# Designing a nanobody against mannose-6-phosphate isomerase

The target is a bacterial mannose-6-phosphate isomerase.

Target sequence: MSDDYTTGKDRGKQPFVVNIEDASVENSHYRRTLWTGEHLQLTVMSIDVGDDVGLEVHPDNDQFLRVEQGAGRTEMGPAEDDLNFVREVKDDDVIMVPAGTWHNVVNTGDTPLKLYALYGPPDHEPGTVHPAHKDAEKDPNED

Starting nanobody, numbered sequentially along the chain: EVQLVESGGGLVQAGGSLRLSCVASGIPISRYLLAWYRQPPGNERDWVATIYRDLTIYADSVKGRFTVSRDNAKNTLYLQMNSLEPEDTATYYCWDRRRRIWGQGTLVTVSS

Co-folded model of the target and the binder:
């Protein structure tokens, strides 16, 4: 039986087991942390049709993203105006983002794009919930 | 400061065409995700089309009839609407994803 992942409570610093496909596909929030430890943070994301994760850079974190449902395009590069690595992504693809790399993922499909991500080290405050993309960009704890 | 100003709305008969413009100031539109949304009377705002770099993406209800484009020199986003139907009646808004700002909207009324 999966541990409770539906309440917005971050389950970090304790042993935790979840079906990540269920958690990712059932998640309707733009971003929600599930588990934040000392070295890794697990989040789930849902990106509306015609929307994106948002162009950003994490100078101190590597990031793993996996597509659980949908289709998109990932773009990466050394500068905000130099996104020279471009790939289509689909269900079960992994996107690896090195620290200091500008990146974005655009939902190019006709359904919400469902992702989960690992940050190493953690990037968001434990228990963060961003119901929509606008909530992430107004959060004082987000760059 | 970033501002978006829509224009080009009006009354048009079913089957007709209209071109909406959204003039942006304070941002270079070539790099950012921009979108058109529409709000039918008494309803929620619905996504219509997105332009992001070389991608254009459309809602199923407008595919083949609407075309989003931009002119970087004029910093202007366009929505070309062909084969208009009464169901396309709405206030149309442009949306800057990065800055999370809307234009004021421009009303399109399609009469049967």
């Amino acid at each position: 039986m999966s541990d409770d992942y539906t309440t917005g409570k971050d389950r970090g610093k304790q042993p935790f087991v979840v079906n990540i496909e269920d958690a990712s596909v059932e998640n309707s929030h733009y971003r929600r942390t599930l588990w934040t430890g000392e070295h890794l943070q697990l989040t789930v994301m849902s990106i509306d049709v015609g929307d994106d994760v948002g162009l950003e850079v994490h100078p101190d974190n590597d990031q793993f993203l996996r597509v659980e449902q949908g289709a998109g395009r990932t773009e990466m590069g050394p500068a905000e105006d130099d996104l020279n690595f471009v790939r289509e992504v689909k269900d079960d693809d992994v996107i690896m983002v090195p620290a200091g790399t500008w990146h974005n993922v655009v939902n190019t499909g006709d359904t919400p794009l469902k992702l989960y991500a690992l940050y190493g080290p953690p990037d968001h405050e434990p228990g963060t919930v961003h119901p929509a993309h606008k909530d992430a960009e107004k959060d004082p704890n987000e760059d | 400061e970033v501002q978006l100003v829509e224009s080009g709305g009006g009354l048009v008969q079913a089957g007709g065409s209209l071109r909406l413009s959204c003039v942006a100031s304070g941002i270079p539109i070539s790099r950012y995700l921009l979108a058109w949304y529409r709000q039918p009377p008494g309803n929620e705002r619905d996504w219509v089309a997105t332009i992001y770099r070389d991608l254009t993406i459309y809602a199923d209800s407008v595919k083949g009839r609407f075309t989003v484009s931009r002119d970087n020199a004029k910093n202007t986003l366009y929505l070309q609407m062909n084969s208009l139907e009464p169901e396309d009646t709405a206030t149309y808004y442009c949306w800057d994803r990065r800055r999370r700002i809307w234009g004021q909207g421009t009303l399109v009324t399609v009469s049967s």

Every structure and every verdict on binding here comes from computational prediction, and none has been measured.

## The CDR1 and CDR2 surface

What does T50N, in the nanobody's CDR2, do to the starting design?

Prediction: The candidate is expected to bind far more weakly. Binder Thr50 rests against target Gly50 and hydrogen-bonds to its backbone, whereas the asparagine version finds no reliable binding position. The longer amide probably cannot reproduce such a close fit. The starting design remains the incumbent, the best design so far.

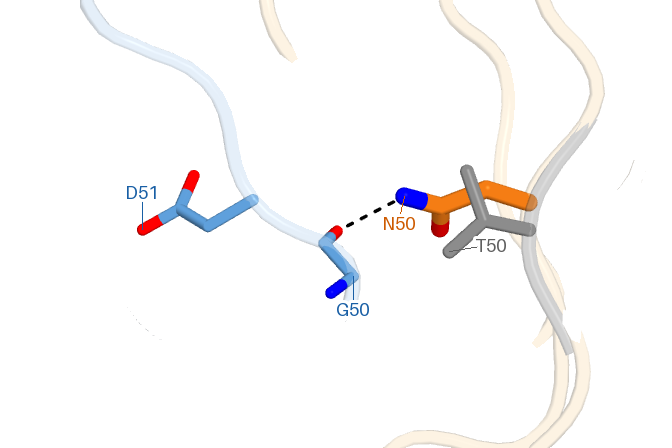
T50N beside target Gly50 and Asp51, with the old side chain in gray, the new one in orange and target residues in blue. The close-ups each come from a single predicted structure, whose polar contacts are dashed; the text counts only contacts that most of the models share.

How does the CDR1 mutation L33V fare?

Prediction: It is a much poorer predicted binder. Binder Leu33 lies against target Asp51 and Asp52, and with valine the complex cannot be modelled with confidence. Valine is shorter and branches nearer the backbone, so it may fail to cover the same surface.

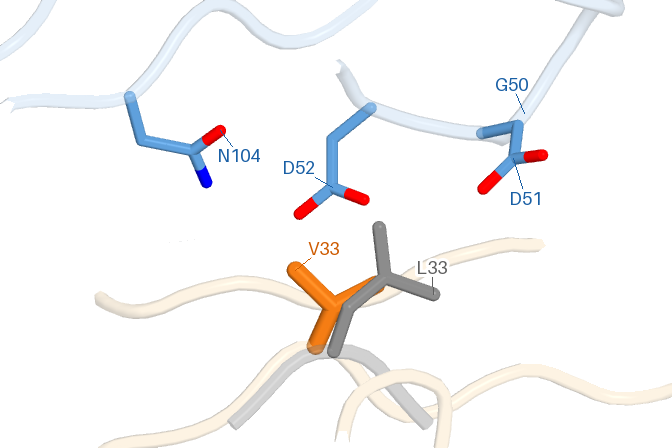
L33V with target Gly50, Asp51, Asp52 and Asn104.

What follows from R99N, which removes a positive charge from CDR3?

Prediction: This mutation is expected to help. Neither arginine nor asparagine keeps a steady contact with the target from this position, so the contacts do not explain the gain. The candidate becomes the incumbent, and R99N is carried forward.

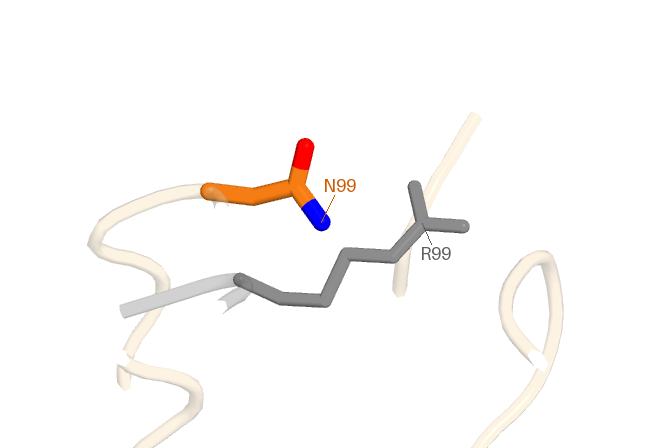
R99N, with no target residue near enough to be drawn.

## Aromatic and charged side chains across the loops

What happens when Y32T puts a threonine in CDR1?

Prediction: The complex is predicted to be destabilized. In the incumbent, Tyr32 both touches target Glu80 and hydrogen-bonds to it, while Thr32 holds no lasting contact. Threonine also has a hydroxyl, but presumably cannot carry it far enough to meet the glutamate.

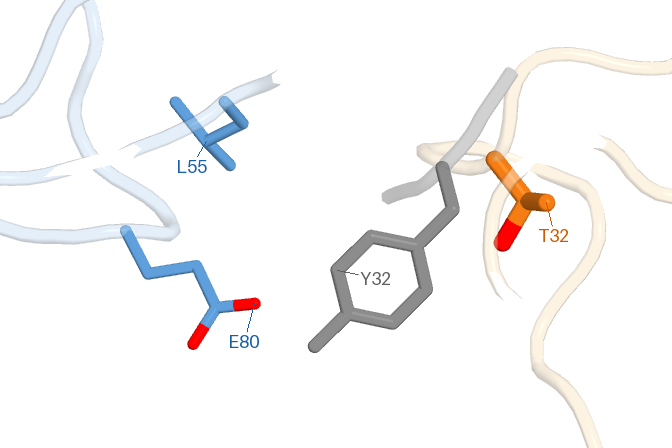
Y32T near target Leu55 and Glu80.

Does D54A, in CDR2, change the outlook?

Prediction: It is expected to hurt badly. Binder Asp54 forms a salt bridge with target Arg73 while sitting close to the like charge of target Glu75. Alanine removes both the attraction and the repulsion, and no convincing complex emerges. This suggests that the bridge is worth more than the neighbouring repulsion costs.

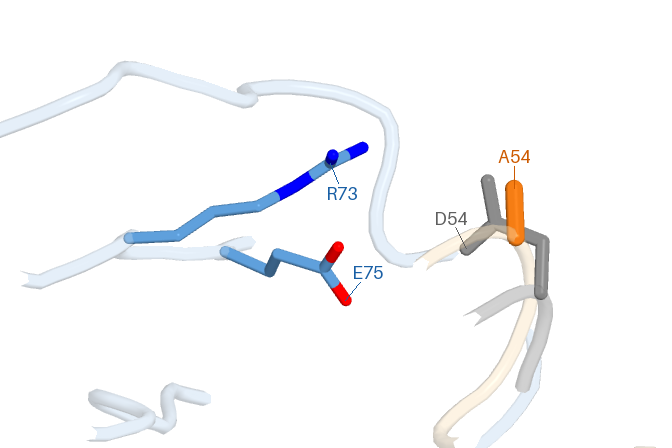
D54A with target Arg73 and Glu75.

How does R98N, another swap of arginine for asparagine in CDR3, compare with the incumbent?

Prediction: Modelled binding is about the same. Binder Arg98 makes a salt bridge with target Glu80, whereas Asn98 only grazes target Glu137. That bridge appears dispensable, a reminder that salt bridges differ in value. The incumbent stays, with Arg98 in place.

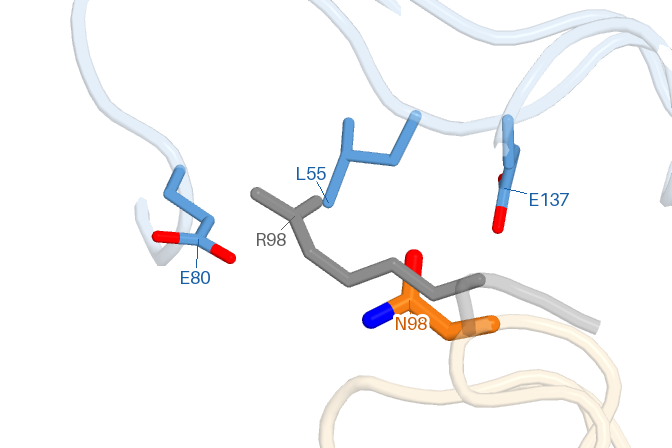
R98N with target Leu55, Glu80 and Glu137.

What is the effect of R53W, which brings a tryptophan into CDR2?

Prediction: Much weaker binding is predicted. Binder Arg53 lies along target Glu75 and Leu83 and pairs its charge with the glutamate. The tryptophan candidate has no dependable placement. A large ring could in principle suit the leucine, but it cannot supply the salt bridge and may be too bulky here.

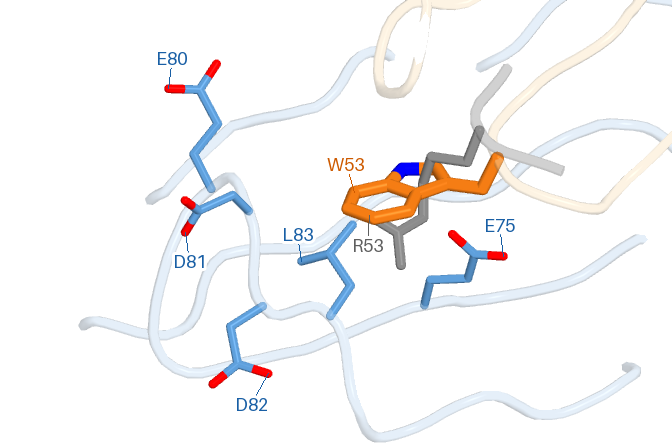
R53W among target Glu75, Glu80, Asp81, Asp82 and Leu83.

## Packing and hydrogen bonds in the three CDRs

What if L33R places a positive charge in CDR1?

Prediction: The mutation is predicted to destabilize the complex severely. Binder Leu33 sits against target Asp51 and Asp52, which makes arginine look attractive, yet the candidate settles into no trustworthy arrangement. Taken with L33V, this suggests that the position depends on leucine's size and shape, even beside acidic residues.

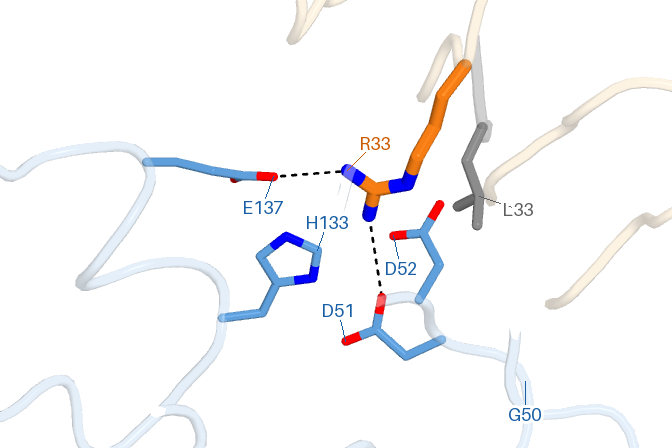
L33R with target Gly50, Asp51, Asp52, His133 and Glu137.

How does the CDR2 mutation L55F turn out?

Prediction: This candidate is a poorer predicted binder. Binder Leu55 nestles against target Val106 and Thr108, and with phenylalanine the binding geometry becomes uncertain. Both side chains are hydrophobic, so the likelier difficulty is fitting a larger, flat ring onto this patch.

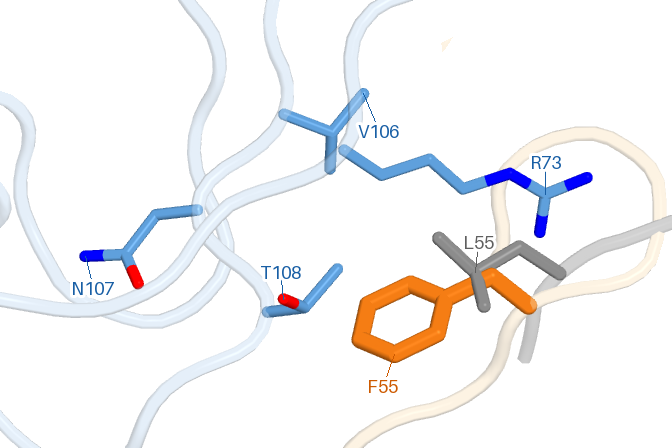
L55F beside target Arg73, Val106, Asn107 and Thr108.

What does R97H do in CDR3?

Prediction: It is expected to hurt. Binder Arg97 forms salt bridges with target Asp51 and Asp52, and hydrogen-bonds to the backbone of that Asp52 and to target His133, against which it also rests. His97 touches and hydrogen-bonds to target Asp51 alone, and the nanobody shifts position. Shorter and mostly uncharged, histidine seems unable to tie these residues together.

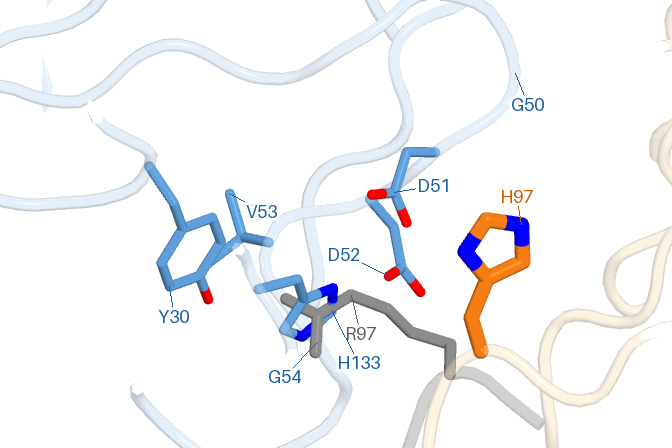
R97H with target Tyr30, the stretch from Gly50 to Gly54, and His133.

Where does Y32S, a serine in CDR1, leave the design?

Prediction: The nanobody is predicted to bind far more weakly. Binder Tyr32 offers target Glu80 a hydrogen bond and a surface to lean on, while the serine candidate yields no credible complex. Both small hydroxyl residues fall short at this position, which points to the reach and bulk of the tyrosine ring.

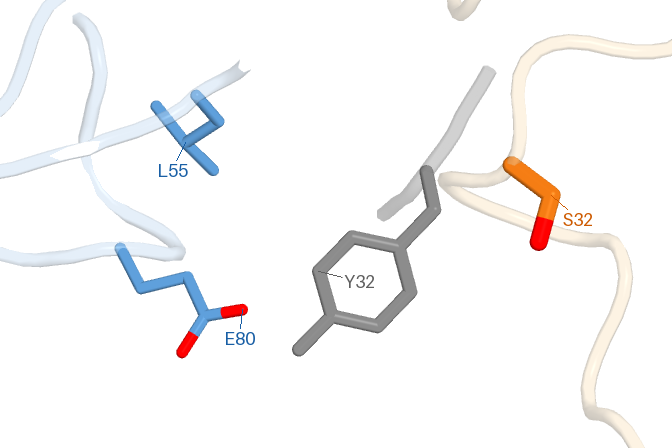
Y32S near target Leu55 and Glu80.

And what of Y52T, in CDR2?

Prediction: A much poorer predicted binder results. Binder Tyr52 hydrogen-bonds to target Glu75 and Asn104 and presses against target Glu75 and Val106. With threonine, the nanobody cannot be placed reliably. Tyrosine probably suits these target strands because it serves their polar and nonpolar groups at once.

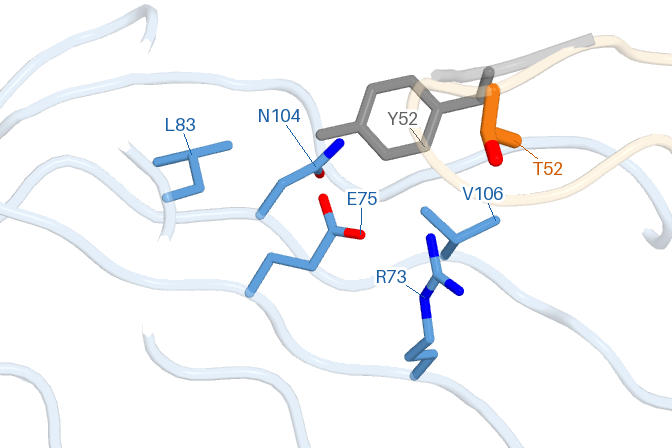
Y52T laid onto the incumbent's pose, with target Arg73, Glu75, Leu83, Asn104 and Val106.

## Arginines of the binding loops

How does the design respond to R31H, in CDR1?

Prediction: Expected binding is essentially unchanged. Binder His31 rests on target Asp81 as Arg31 does, although elsewhere binder Leu55 loses touch with target Val106. Position 31 apparently does not require arginine, but the candidate offers no gain and the incumbent stands.

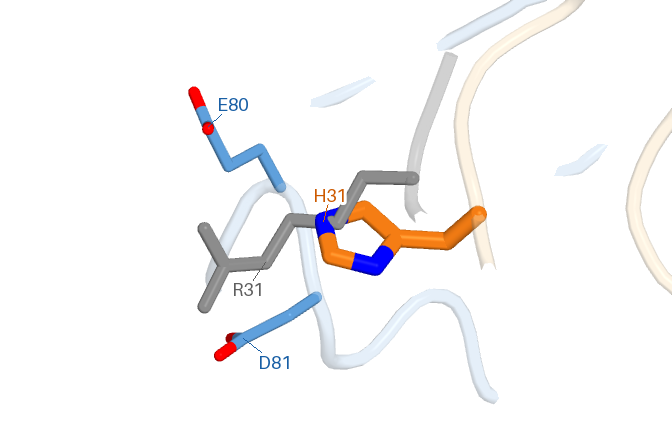
R31H beside target Glu80 and Asp81.

What comes of R53I, an isoleucine in CDR2?

Prediction: The candidate is predicted to bind more weakly. Binder Arg53's salt bridge to target Glu75 disappears, and Ile53 only brushes that glutamate and target Leu83. Binder Arg31 also loses its contact with target Asp81. Since tryptophan fares poorly too, the site seems to favor a long, positively charged side chain over a hydrophobic one.

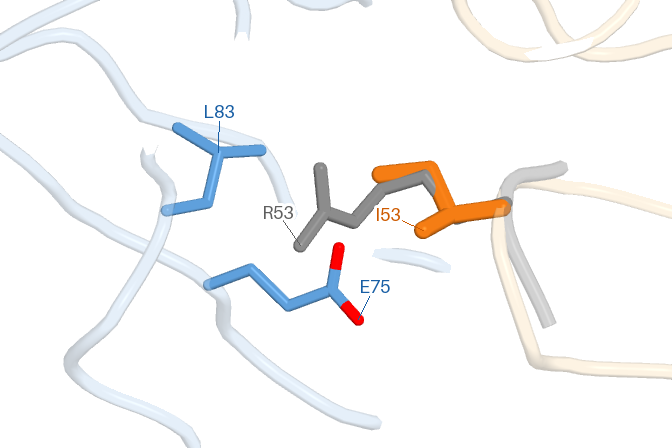
R53I with target Glu75 and Leu83.

What happens when R100D reverses a charge in CDR3?

Prediction: The mutation is predicted to stabilize the complex. In the incumbent, Arg100 has no consistent partner on the target, while Asp100 lies against target Lys134 in a helix. A negative side chain plausibly suits the lysine's surroundings better, though no salt bridge is modelled. The new incumbent carries R99N/R100D.

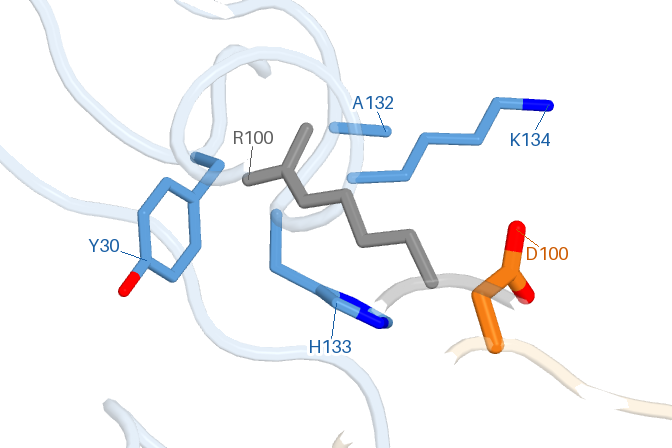
R100D with target Tyr30, Ala132, His133 and Lys134.

## Along CDR2

How does I57Y fare in CDR2?

Prediction: It is expected to hurt greatly. Binder Ile57 sits against target Thr108, and the tyrosine candidate has no well-defined binding mode. The aromatic ring may need more room than this spot allows.

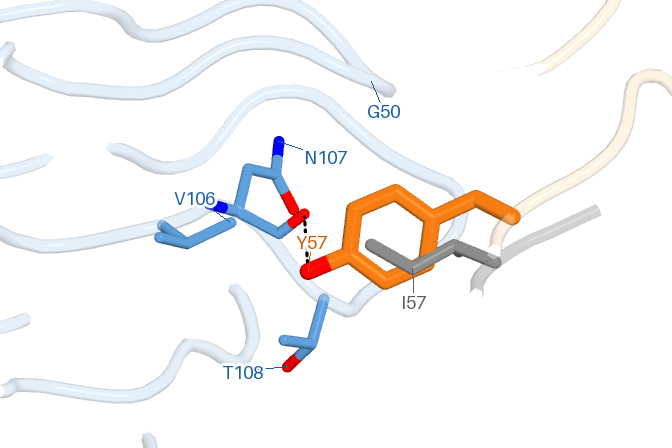
I57Y near target Gly50, Val106, Asn107 and Thr108.

What does Y52T do now that the incumbent carries R99N/R100D?

Prediction: Once again, far weaker binding is expected. Binder Tyr52 still hydrogen-bonds to target Glu75 and Asn104 and covers target Val106, and threonine again leaves the complex unresolved. The gain in CDR3 does not appear to compensate for losing this tyrosine.

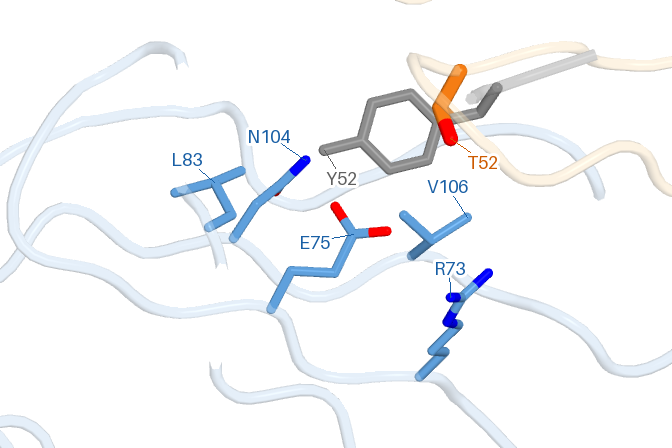
Y52T with target Arg73, Glu75, Leu83, Asn104 and Val106.

What is the result of I57L, which exchanges a CDR2 isoleucine for its isomer?

Prediction: The candidate is a better predicted binder. Binder Leu57 meets target Thr108 just as Ile57 does, so the contacts alone do not account for the difference. Read alongside I57Y, the result may mean that this size of side chain fits and that leucine's branching fits more comfortably. I57L joins the incumbent.

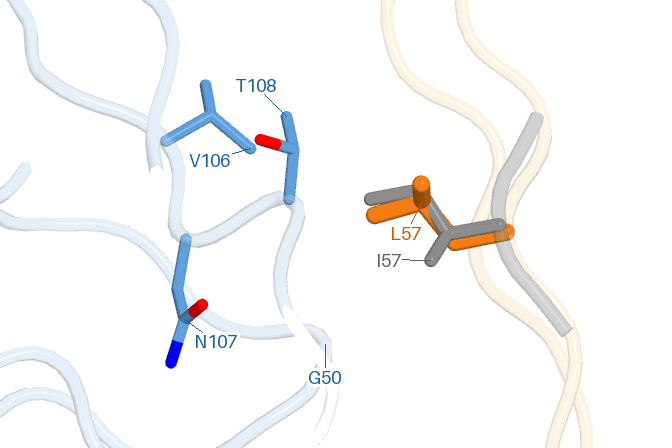
I57L near target Gly50, Val106, Asn107 and Thr108.

## The whole interface

The best design overall is I57L/R99N/R100D. It is a far better predicted binder than the starting nanobody, and its interface is modelled with moderate confidence.

Final sequence: EVQLVESGGGLVQAGGSLRLSCVASGIPISRYLLAWYRQPPGNERDWVATIYRDLTLYADSVKGRFTVSRDNAKNTLYLQMNSLEPEDTATYYCWDRRNDIWGQGTLVTVSS

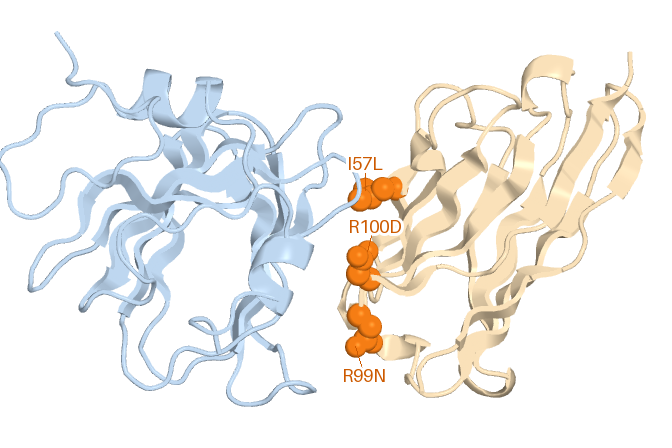
The final complex, with the target in pale blue, the binder in pale orange and the side chains of I57L/R99N/R100D as orange spheres.

Against this target, the predictions favor a CDR2 that combines close fit with matched charges. Binder Thr50 supplies a compact hydrogen-bonding group for the backbone of target Gly50, and binder Tyr52 supplies a ring and hydroxyl for target Glu75, Asn104 and Val106. Binder Arg53 and Asp54 pair with target Glu75 and Arg73, respectively. Leucines at binder positions 55 and 57 suit the patch around target Thr108.

In CDR1, the models prefer binder Leu33 against target Asp51 and Asp52, with binder Tyr32 reaching target Glu80. In CDR3, they favor keeping Arg97 to link the target's two aspartates with its His133, while asparagine at position 99 and aspartate at position 100 are preferred to arginine. Binder positions 31 and 98 each tolerate the one replacement tried.

The changes to avoid, on these predictions, are shrinking the binder's tyrosines at 32 and 52, removing the charges at 53, 54 or 97, and introducing aromatic rings at 53, 55 or 57. Even modest swaps at 33 and 50 are expected to be costly, and nearby acidic residues on the target are not reason enough to put an arginine at 33.